# Shaping a nanobody against a bacterial DUF5615 protein

The target is a bacterial DUF5615 domain-containing protein, possibly just one domain of it.

Target sequence: MKIVIDESVSYGLAEILRKAGYVVISIADTSSAGKHDEEIFQTVTENNAILITRDYHFTNPLRFPPDKTGGIIYIRHGNLTSAEEIDLVQKFLSLHSYSGFSRRLVTLYKGRVKIR

Starting nanobody: QVQLQESGGGLVQPGGSLRLSCAASGFTISEAGMSWVRQAPGEGREWVSSINPDGNFAFYAKSVKGRFTIARDNVKNTLYLLMDSLKSDDTAVYYCAKYSIYNDRVEWSWGQGTQVTVSS

Structure prediction before any mutation:
């Protein structure tokens, strides 16, 4: 199972997810904003990967249809520390089946989980 | 209707082992995310471990990783926490918890807890 993490997400998450057995592609090692979003999405779709992002642009289903992906996990919280962000993602993944969110948009925010 | 009954707590010496059990009723344990949470005297609740519905992903707090193992038996509808190399800092009431989402809100169903005391 593959995960793409864009540059908006804490670097420490990649190592934790790799230790959990995911194949992780961290975008932070690459390119500039703008073109980056469409290139990230192409990487996600080519790998049938889960995308984890804090960038709200990926919630636009006309530009970034979730049903072309392993699921889009959007972190909606501007004030999380790196530790809190990592905790939020780990808890979500440790509590949900892949079939319950694959090809769908997940919005994570304090005390709430929305899966569309 | 959801009920969770923890058992298996007790008094152990440092370095000892315990197995906690959580008997579930009112739902099928393999259809829900499940967690162990603990509360030490005078402290808030601390996340210990979780297992997803598929049973193929488990996460542990840093304080217990390598020493504790979350497991379940779908036939007995029971969640376990296998605790090894226990330390005094592990002294707490341990709760079993069922994860659910209702109207986009995260909700937890809790058991009554079982006391673990690590003392020389």
């Amino acid at each position: 199972m593959k995960i793409v993490i864009d540059e908006s997400v804490s670097y420490g998450l990649a190592e934790i997810l790799r230790k959990a057995g995911y194949v992780v592609i961290s975008i932070a090692d690459t390119s500039s904003a703008g073109k980056h979003d469409e290139e990230i999405f192409q990487t996600v779709t080519e790998n049938n990967a889960i995308l984890i992002t804090r960038d709200y642009h990926f919630t636009n289903p006309l530009r970034f249809p979730p049903d072309k992906t392993g699921g889009i996990i959007y972190i909606r919280h501007g004030n999380l520390t790196s530790a809190e962000e990592i905790d939020l993602v780990q808890k979500f993944l440790s509590l949900h089946s892949y079939s319950g969110f694959s090809r769908r948009l997940v919005t994570l925010y304090k005390g709430r989980v929305k899966i569309r | 209707q959801v009920q969770l009954q923890e058992s298996g707590g007790g008094l152990v010496q440092p370095g000892g082992s315990l197995r906690l059990s959580c008997a579930a009723s009112g739902f099928t344990i393999s259809e829900a995310g499940m967690s162990w949470v603990r509360q030490a005297p005078g402290e808030g609740r601390e996340w210990v471990s979780s297992i997803n519905p598929d049973g193929n992903f488990a996460f542990y707090a840093k304080s217990v990783k390598g020493r504790f193992t979350i497991a379940r038996d779908n036939v007995k509808n029971t969640l376990y926490l296998l605790m090894d190399s226990l330390k005094s800092d592990d002294t707490a009431v341990y709760y079993c918890a069922k994860y659910s989402i209702y109207n986009d809100r995260v909700e937890w169903s809790w058991g009554q807890g079982t006391q673990v005391t690590v003392s020389s």

The site on the target centres on a largely helical stretch from Asp87 to Tyr98. It also takes in Leu17, Ala20 and Tyr22, and a segment from Gly111 to Ile115 that is mostly strand.

Numbering runs sequentially along each chain and follows no antibody scheme. Every change is made in the nanobody, whose binding loops are CDR1, CDR2 and CDR3. Each variant faces the current lead, initially the starting design. Every effect described comes from a computed assessment of a predicted structure, and nothing is measured.

## 1. Phenylalanine 57 to methionine

Problem: Phe57 in CDR2 rests against target Tyr22. Does a methionine variant show higher predicted affinity than the current lead?

Solution: No, far lower. No reliable bound arrangement emerges. A flexible chain probably cannot replace the flat aromatic face.

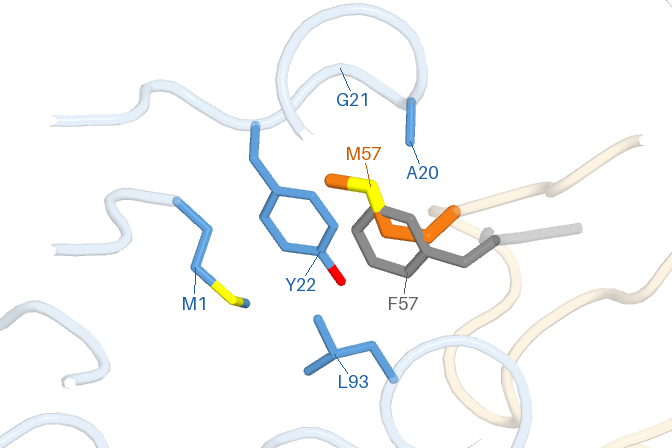
Phenylalanine 57 (gray) to methionine (orange), with target residues including Ala20, Tyr22 and Leu93 in blue. Each close-up shows one of several predicted models, with close polar atoms joined by dashes; the text goes by what most predictions agree on, which may be fewer bonds.

## 2. Glycine 33 to serine

Problem: Gly33 in CDR1 just grazes target Leu95. Would serine strengthen the predicted grip?

Solution: No, it weakens it greatly, and the binder's placement becomes uncertain. Glycine has no side chain, and there may be no room for one here.

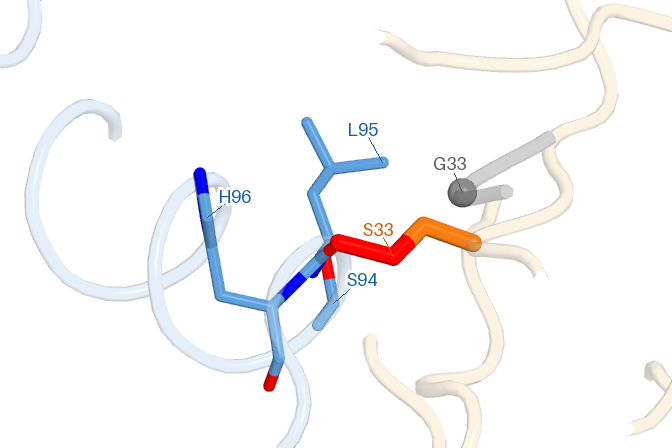
Glycine 33 to serine, beside target Ser94, Leu95 and His96.

## 3. Alanine 58 to proline

Problem: Ala58 in CDR2 makes no lasting contact with the target. A proline variant and the current lead are predicted to bind about equally: true or false?

Solution: False; predicted binding improves, and Pro58 is carried forward. Proline makes no consistent contact either, but binder Asn52 now leans on target His96. The ring restricts the backbone, so it may help indirectly by steadying CDR2.

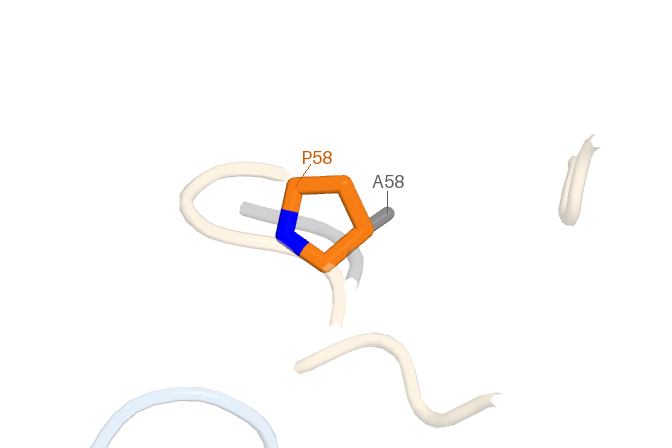
Alanine 58 to proline, with no target residue close enough to draw.

## 4. Arginine 105 to glutamate

Problem: Arg105 in CDR3 lies against target Arg112, bringing two positive charges together. Is a glutamate variant predicted to bind worse than the current lead?

Solution: Yes, worse. Glu105 keeps the packing and even forms a salt bridge with Arg112, so the contacts do not explain the loss.

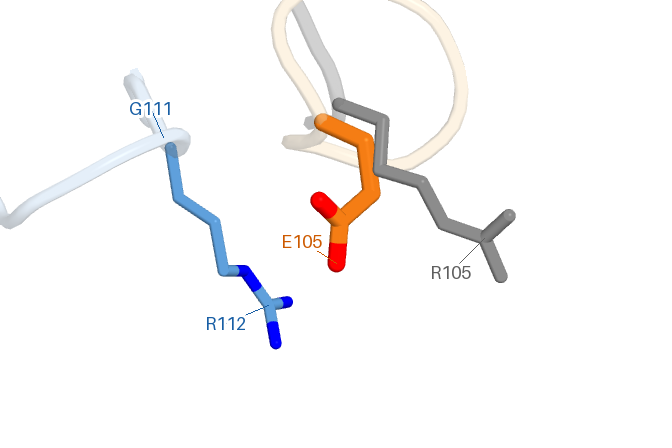
Arginine 105 to glutamate, beside target Gly111 and Arg112.

## 5. Proline 53 to leucine

Problem: Pro53 in CDR2 sits against target His96 and Ser97. What happens to predicted affinity when leucine replaces it?

Solution: It falls sharply, and the complex cannot be modelled with confidence. Proline's compact ring may both fit this surface and set the turn of the loop.

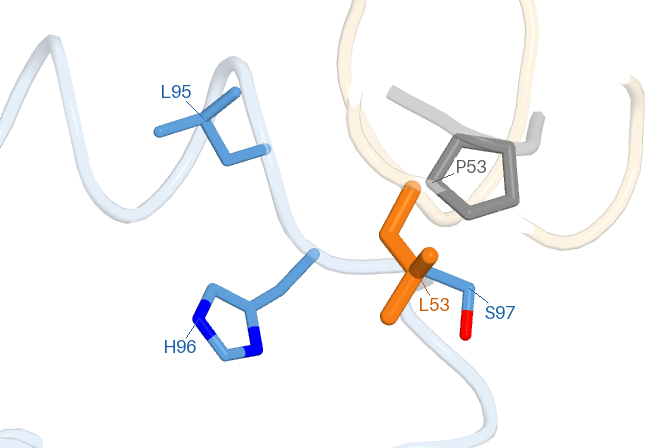
Proline 53 to leucine, overlaid on the earlier pose beside target Leu95, His96 and Ser97.

## 6. Aspartate 54 to glutamate

Problem: Asp54 in CDR2 touches target Ser97 and hydrogen-bonds to the backbone of target Tyr98. Can you tell whether glutamate improves predicted binding?

Solution: No, binding is predicted to decline. Glu54 keeps both contacts and adds a hydrogen bond to Ser97, but binder Asn52 loses its packing against target His96. The extra methylene may nudge the loop out of place.

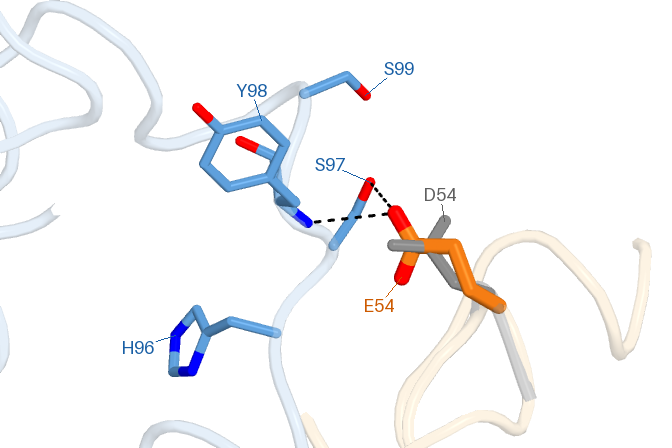
Aspartate 54 to glutamate, beside target His96, Ser97 and Tyr98.

## 7. Glycine 33 to isoleucine

Problem: Binder Gly33 makes only glancing contact with target Leu95. Does an isoleucine variant show enhanced affinity in the prediction?

Solution: No, it is greatly diminished, with no dependable docking. A hydrophobic side chain fails as polar serine does, which suggests that space or backbone geometry matters more than polarity.

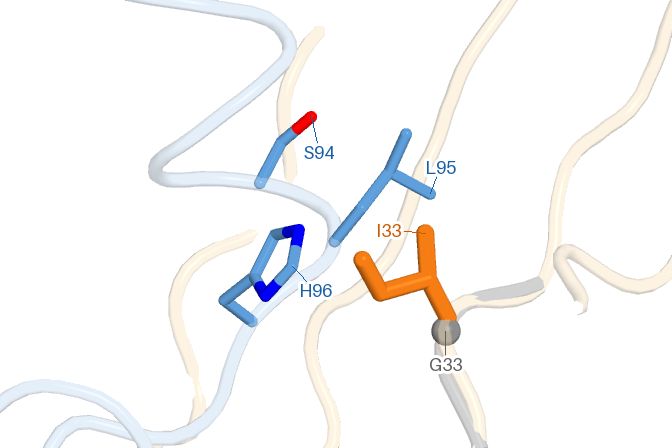
Glycine 33 to isoleucine, overlaid on the earlier pose beside target Ser94, Leu95 and His96.

## 8. Asparagine 52 to glutamate

Problem: Asn52 in CDR2 shares a backbone-to-backbone hydrogen bond with target Ser94, touches Leu95 and His96, and hydrogen-bonds to the His96 backbone. Would glutamate tighten the modelled grip?

Solution: No, it loosens it severely, leaving no trustworthy complex. Glutamate is longer, charged and unable to donate a side-chain hydrogen bond, probably a poor match for the target's backbone.

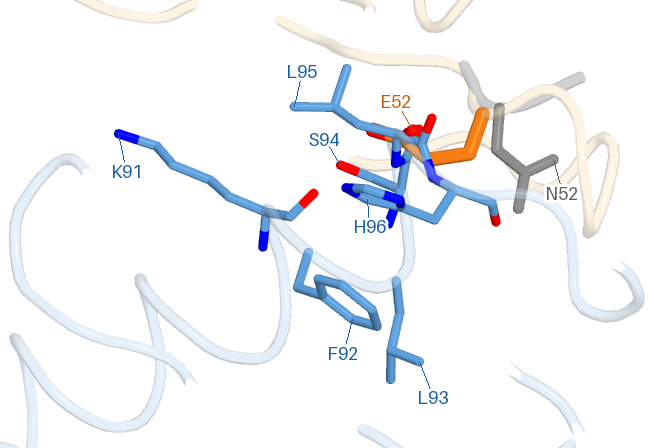
Asparagine 52 to glutamate, overlaid on the earlier pose beside target Lys91 through His96.

## 9. Asparagine 52 to tyrosine

Problem: Binder Asn52 nestles along target Ser94, Leu95 and His96. Tyrosine leaves predicted binding about equal: true or false?

Solution: False; it is predicted to be far worse. The binder's position is unresolved, plausibly because the ring is too large for so close an approach.

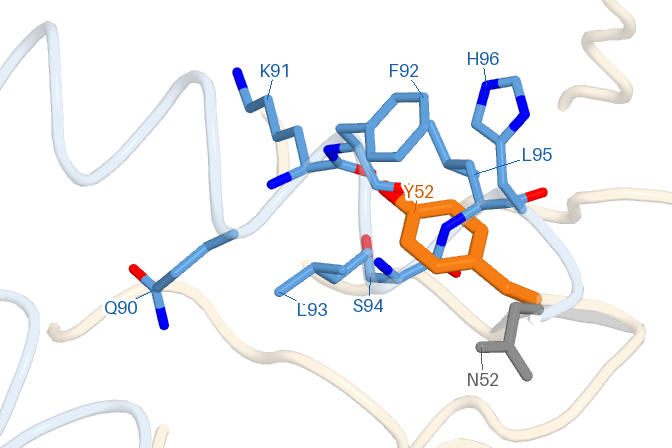
Asparagine 52 to tyrosine, overlaid on the earlier pose beside target Gln90 through His96.

## 10. Valine 106 to glutamate

Problem: Val106 in CDR3 touches target Gly111, Arg112 and Val113, with a backbone-to-backbone hydrogen bond to Gly111. Is a glutamate variant expected to bind worse than the current lead?

Solution: No, better, and Glu106 joins Pro58 in the current lead. Of the old contacts it keeps only Val113, but it forms a salt bridge with target Lys91. Binder Phe57 gains packing against target Ser94, and binder Phe59 against target Asp87. The charge pair may help seat the nanobody on the helix.

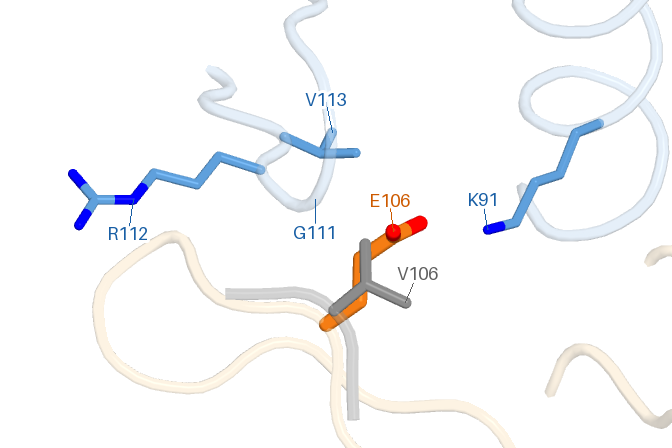
Valine 106 to glutamate, beside target Lys91, Gly111, Arg112 and Val113.

## 11. Aspartate 54 to glycine

Problem: Binder Asp54 still engages target Ser97 and the Tyr98 backbone. What happens to computed affinity with glycine here?

Solution: It drops steeply. Gly54 holds neither contact. Binder Glu106 picks up target Gly111, but Phe57 loses target Leu17, and Phe59 loses target Asp87 and Lys91. The aspartate seems to anchor CDR2 as a whole.

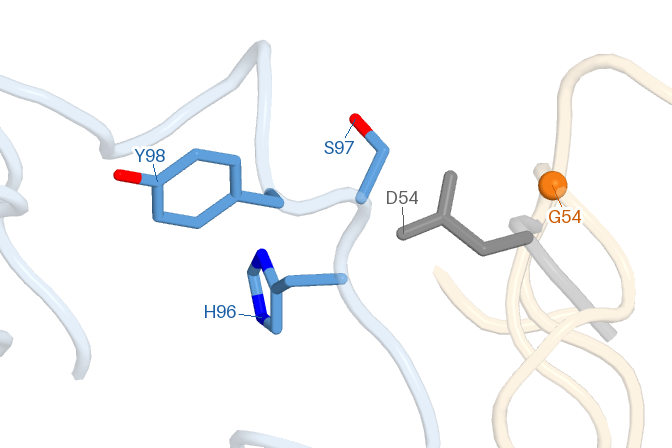
Aspartate 54 to glycine, beside target His96, Ser97 and Tyr98.

## 12. Asparagine 52 to phenylalanine

Problem: Binder Asn52 now touches target Ser94 and Leu95 and hydrogen-bonds to the Ser94 and His96 backbones. Would you say phenylalanine improves predicted binding?

Solution: No, it declines greatly, and no convincing complex appears. All three replacements are larger than asparagine and lack its side-chain amide, suggesting a snug polar niche.

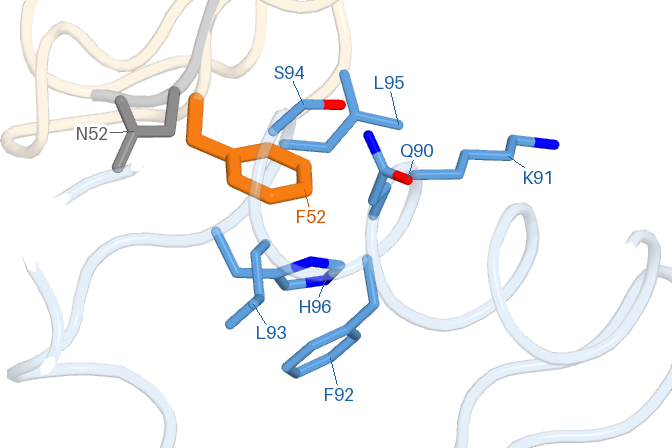
Asparagine 52 to phenylalanine, overlaid on the earlier pose beside target Gln90 through His96.

## 13. Glycine 33 to serine

Problem: With Pro58 and Glu106 in place, binder Gly33 still brushes target Leu95. Does serine enhance predicted affinity in this setting?

Solution: No, it is again much diminished, and the docking is uncertain. The preference for glycine appears independent of those two changes.

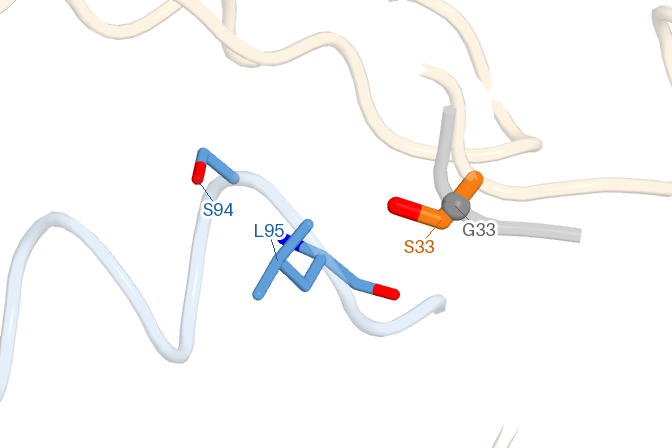
Glycine 33 to serine, beside target Ser94 and Leu95.

## 14. Proline 53 to glutamine

Problem: Binder Pro53 lies against target His96 and Ser97. Would glutamine strengthen the predicted hold?

Solution: No, it weakens it greatly. Gln53 touches and hydrogen-bonds to Ser97 but leaves His96. Binder Asn52 gains contacts with target Leu93 and His96, while Phe57 and Phe59 lose some packing on the helix. New hydrogen bonds apparently cannot make up for proline's shape.

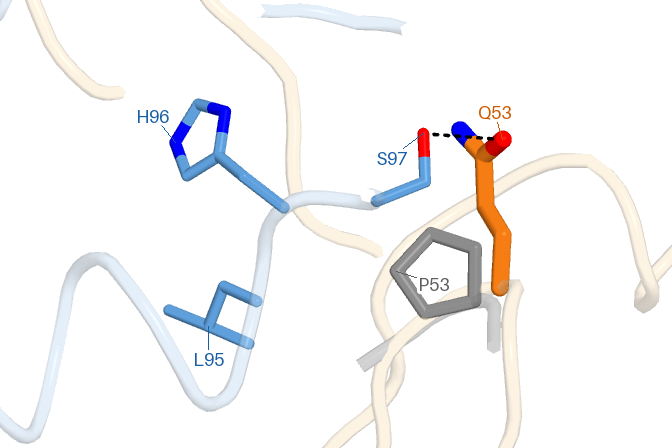
Proline 53 to glutamine, beside target Leu95, His96 and Ser97.

## 15. Isoleucine 101 to tyrosine

Problem: Ile101 in CDR3 contacts target His96 and Val113. A tyrosine variant roughly matches the current lead in predicted binding: true or false?

Solution: False; it is predicted to bind better, and Tyr101 is kept. It lies against target Lys114 and Ile115 and hydrogen-bonds to the Ile115 backbone, while binder Glu106 gains a hydrogen bond to the Val113 backbone. Binder Asn52 and Asp104 lose hydrogen bonds to target His96 and Val113 respectively, and Phe59 leaves target Ser94. Tyrosine's longer reach along the strand probably outweighs these losses.

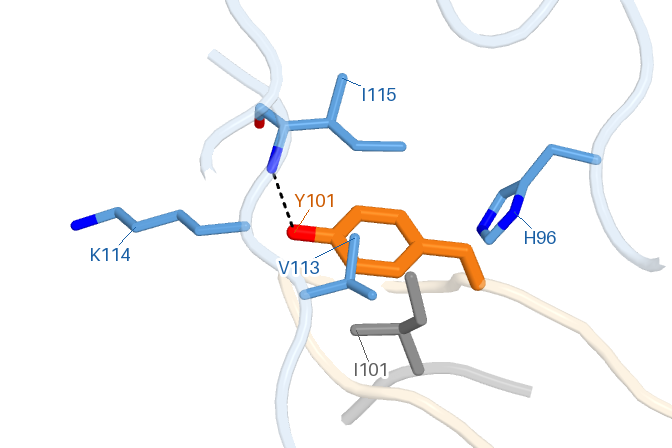
Isoleucine 101 to tyrosine, beside target His96, Val113, Lys114 and Ile115.

## 16. Tyrosine 99 to asparagine

Problem: Tyr99 in CDR3 presses against target Leu95 and His96 and hydrogen-bonds to the histidine. Is an asparagine variant predicted to bind worse?

Solution: Yes, worse. Asn99 retains only Leu95, and binder Glu106 loses its hydrogen bond to target Val113. Asparagine is probably too short to reach His96.

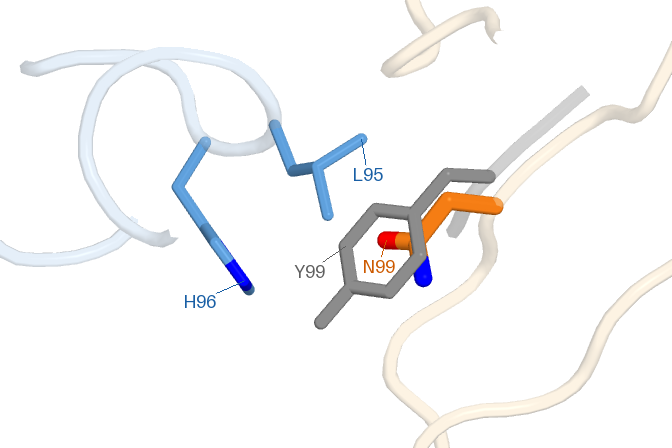
Tyrosine 99 to asparagine, beside target Leu95 and His96.

## 17. Proline 53 to serine

Problem: Binder Pro53 still meets target His96 and Ser97. What does serine do to predicted affinity?

Solution: It lowers it sharply. Ser53 only skims Ser97, although binder Asn52 gains contacts with target Leu93 and His96. Small and large replacements both fare badly, which points to the ring itself.

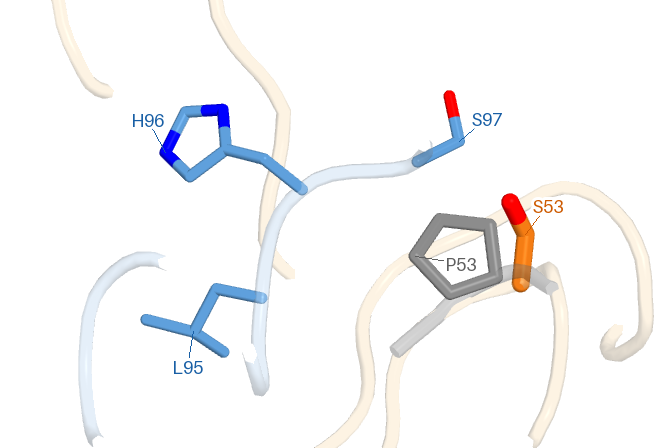
Proline 53 to serine, beside target Leu95, His96 and Ser97.

## 18. Aspartate 54 to leucine

Problem: Binder Asp54 touches target Ser97 and bonds to the Tyr98 backbone. Can you say whether leucine improves modelled binding over the current lead?

Solution: No, it declines severely. Leu54 finds no stable contact, and binder Asn52 loses target Leu95. Leucine branches like aspartate but its side chain cannot accept a hydrogen bond, so the carboxylate is likely what counts.

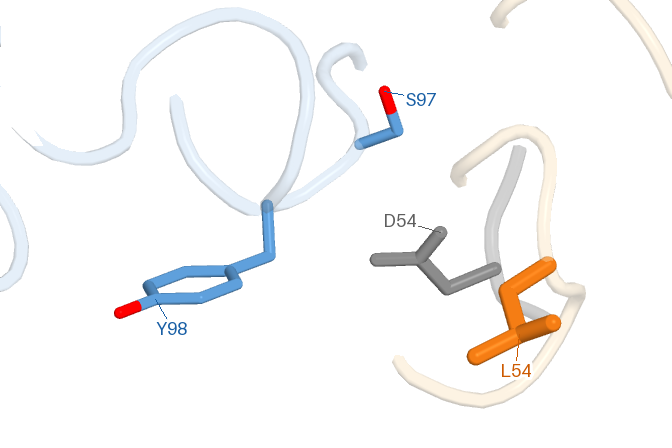
Aspartate 54 to leucine, beside target Ser97 and Tyr98.

## 19. Phenylalanine 59 to leucine

Problem: Phe59 in CDR2 lies across target Asp87, Gln90 and Lys91. Does a leucine variant show enhanced predicted affinity?

Solution: No, it is comparable, and the current lead keeps Phe59. Leu59 touches target Gln90, Lys91 and Ser94, so hydrophobic packing may suffice here without an aromatic ring.

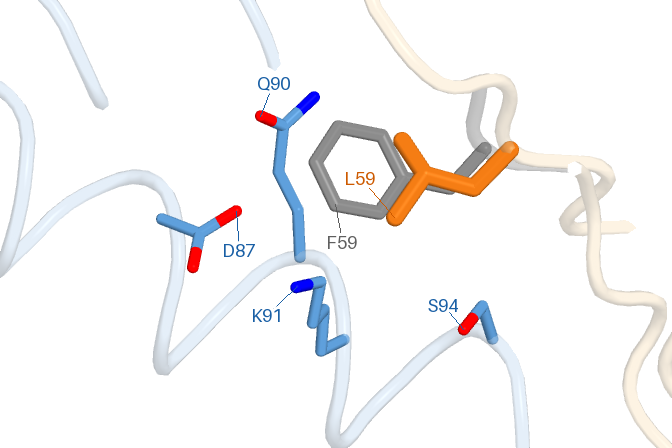
Phenylalanine 59 to leucine, beside target Asp87, Gln90, Lys91 and Ser94.

## What this target wants

The best design combines alanine 58 to proline, valine 106 to glutamate and isoleucine 101 to tyrosine. It is predicted to bind far better than the start, with a confidently modelled interface.

Final sequence: QVQLQESGGGLVQPGGSLRLSCAASGFTISEAGMSWVRQAPGEGREWVSSINPDGNFPFYAKSVKGRFTIARDNVKNTLYLLMDSLKSDDTAVYYCAKYSYYNDREEWSWGQGTQVTVSS

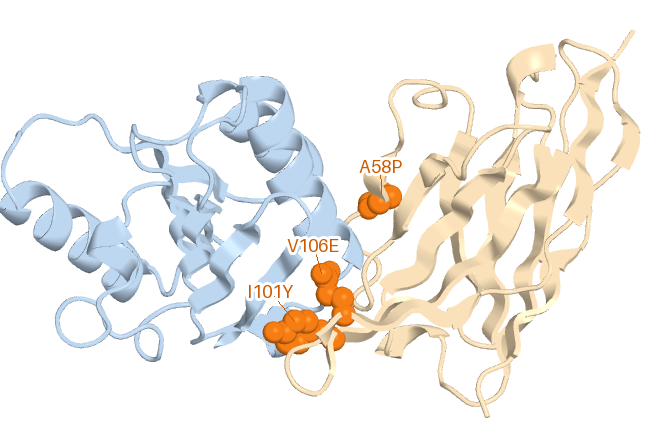
The final complex, with the target pale blue, the binder pale orange and side chains that differ from the start as orange spheres.

The predictions favor a precisely shaped CDR2 against target Ser94 through Tyr98: a small amide at binder position 52, proline at 53 and a short carboxylate at 54. They prefer phenylalanine to methionine at 57, where the final ring meets target Leu17, Ala20, Tyr22, Gln90, Leu93 and Ser94. Proline at 58 seems to help indirectly, while 59 accepts phenylalanine or leucine.

In CDR3, they favor tyrosine at 99 for target Leu95 and His96, and at 101 for target Lys114 and Ile115. Glutamate is preferred to valine at 106, where its contact in the final model is with target Val113 rather than Lys91. Binder Trp47, Ser50 and Trp108 also line the interface but are untested.

The predictions argue against adding a side chain at binder position 33, enlarging 52, replacing Pro53, lengthening or removing the acid at 54, and shortening 99. They also disfavor glutamate at 105 despite its salt bridge, so an attractive new contact has to be judged along with the whole interface.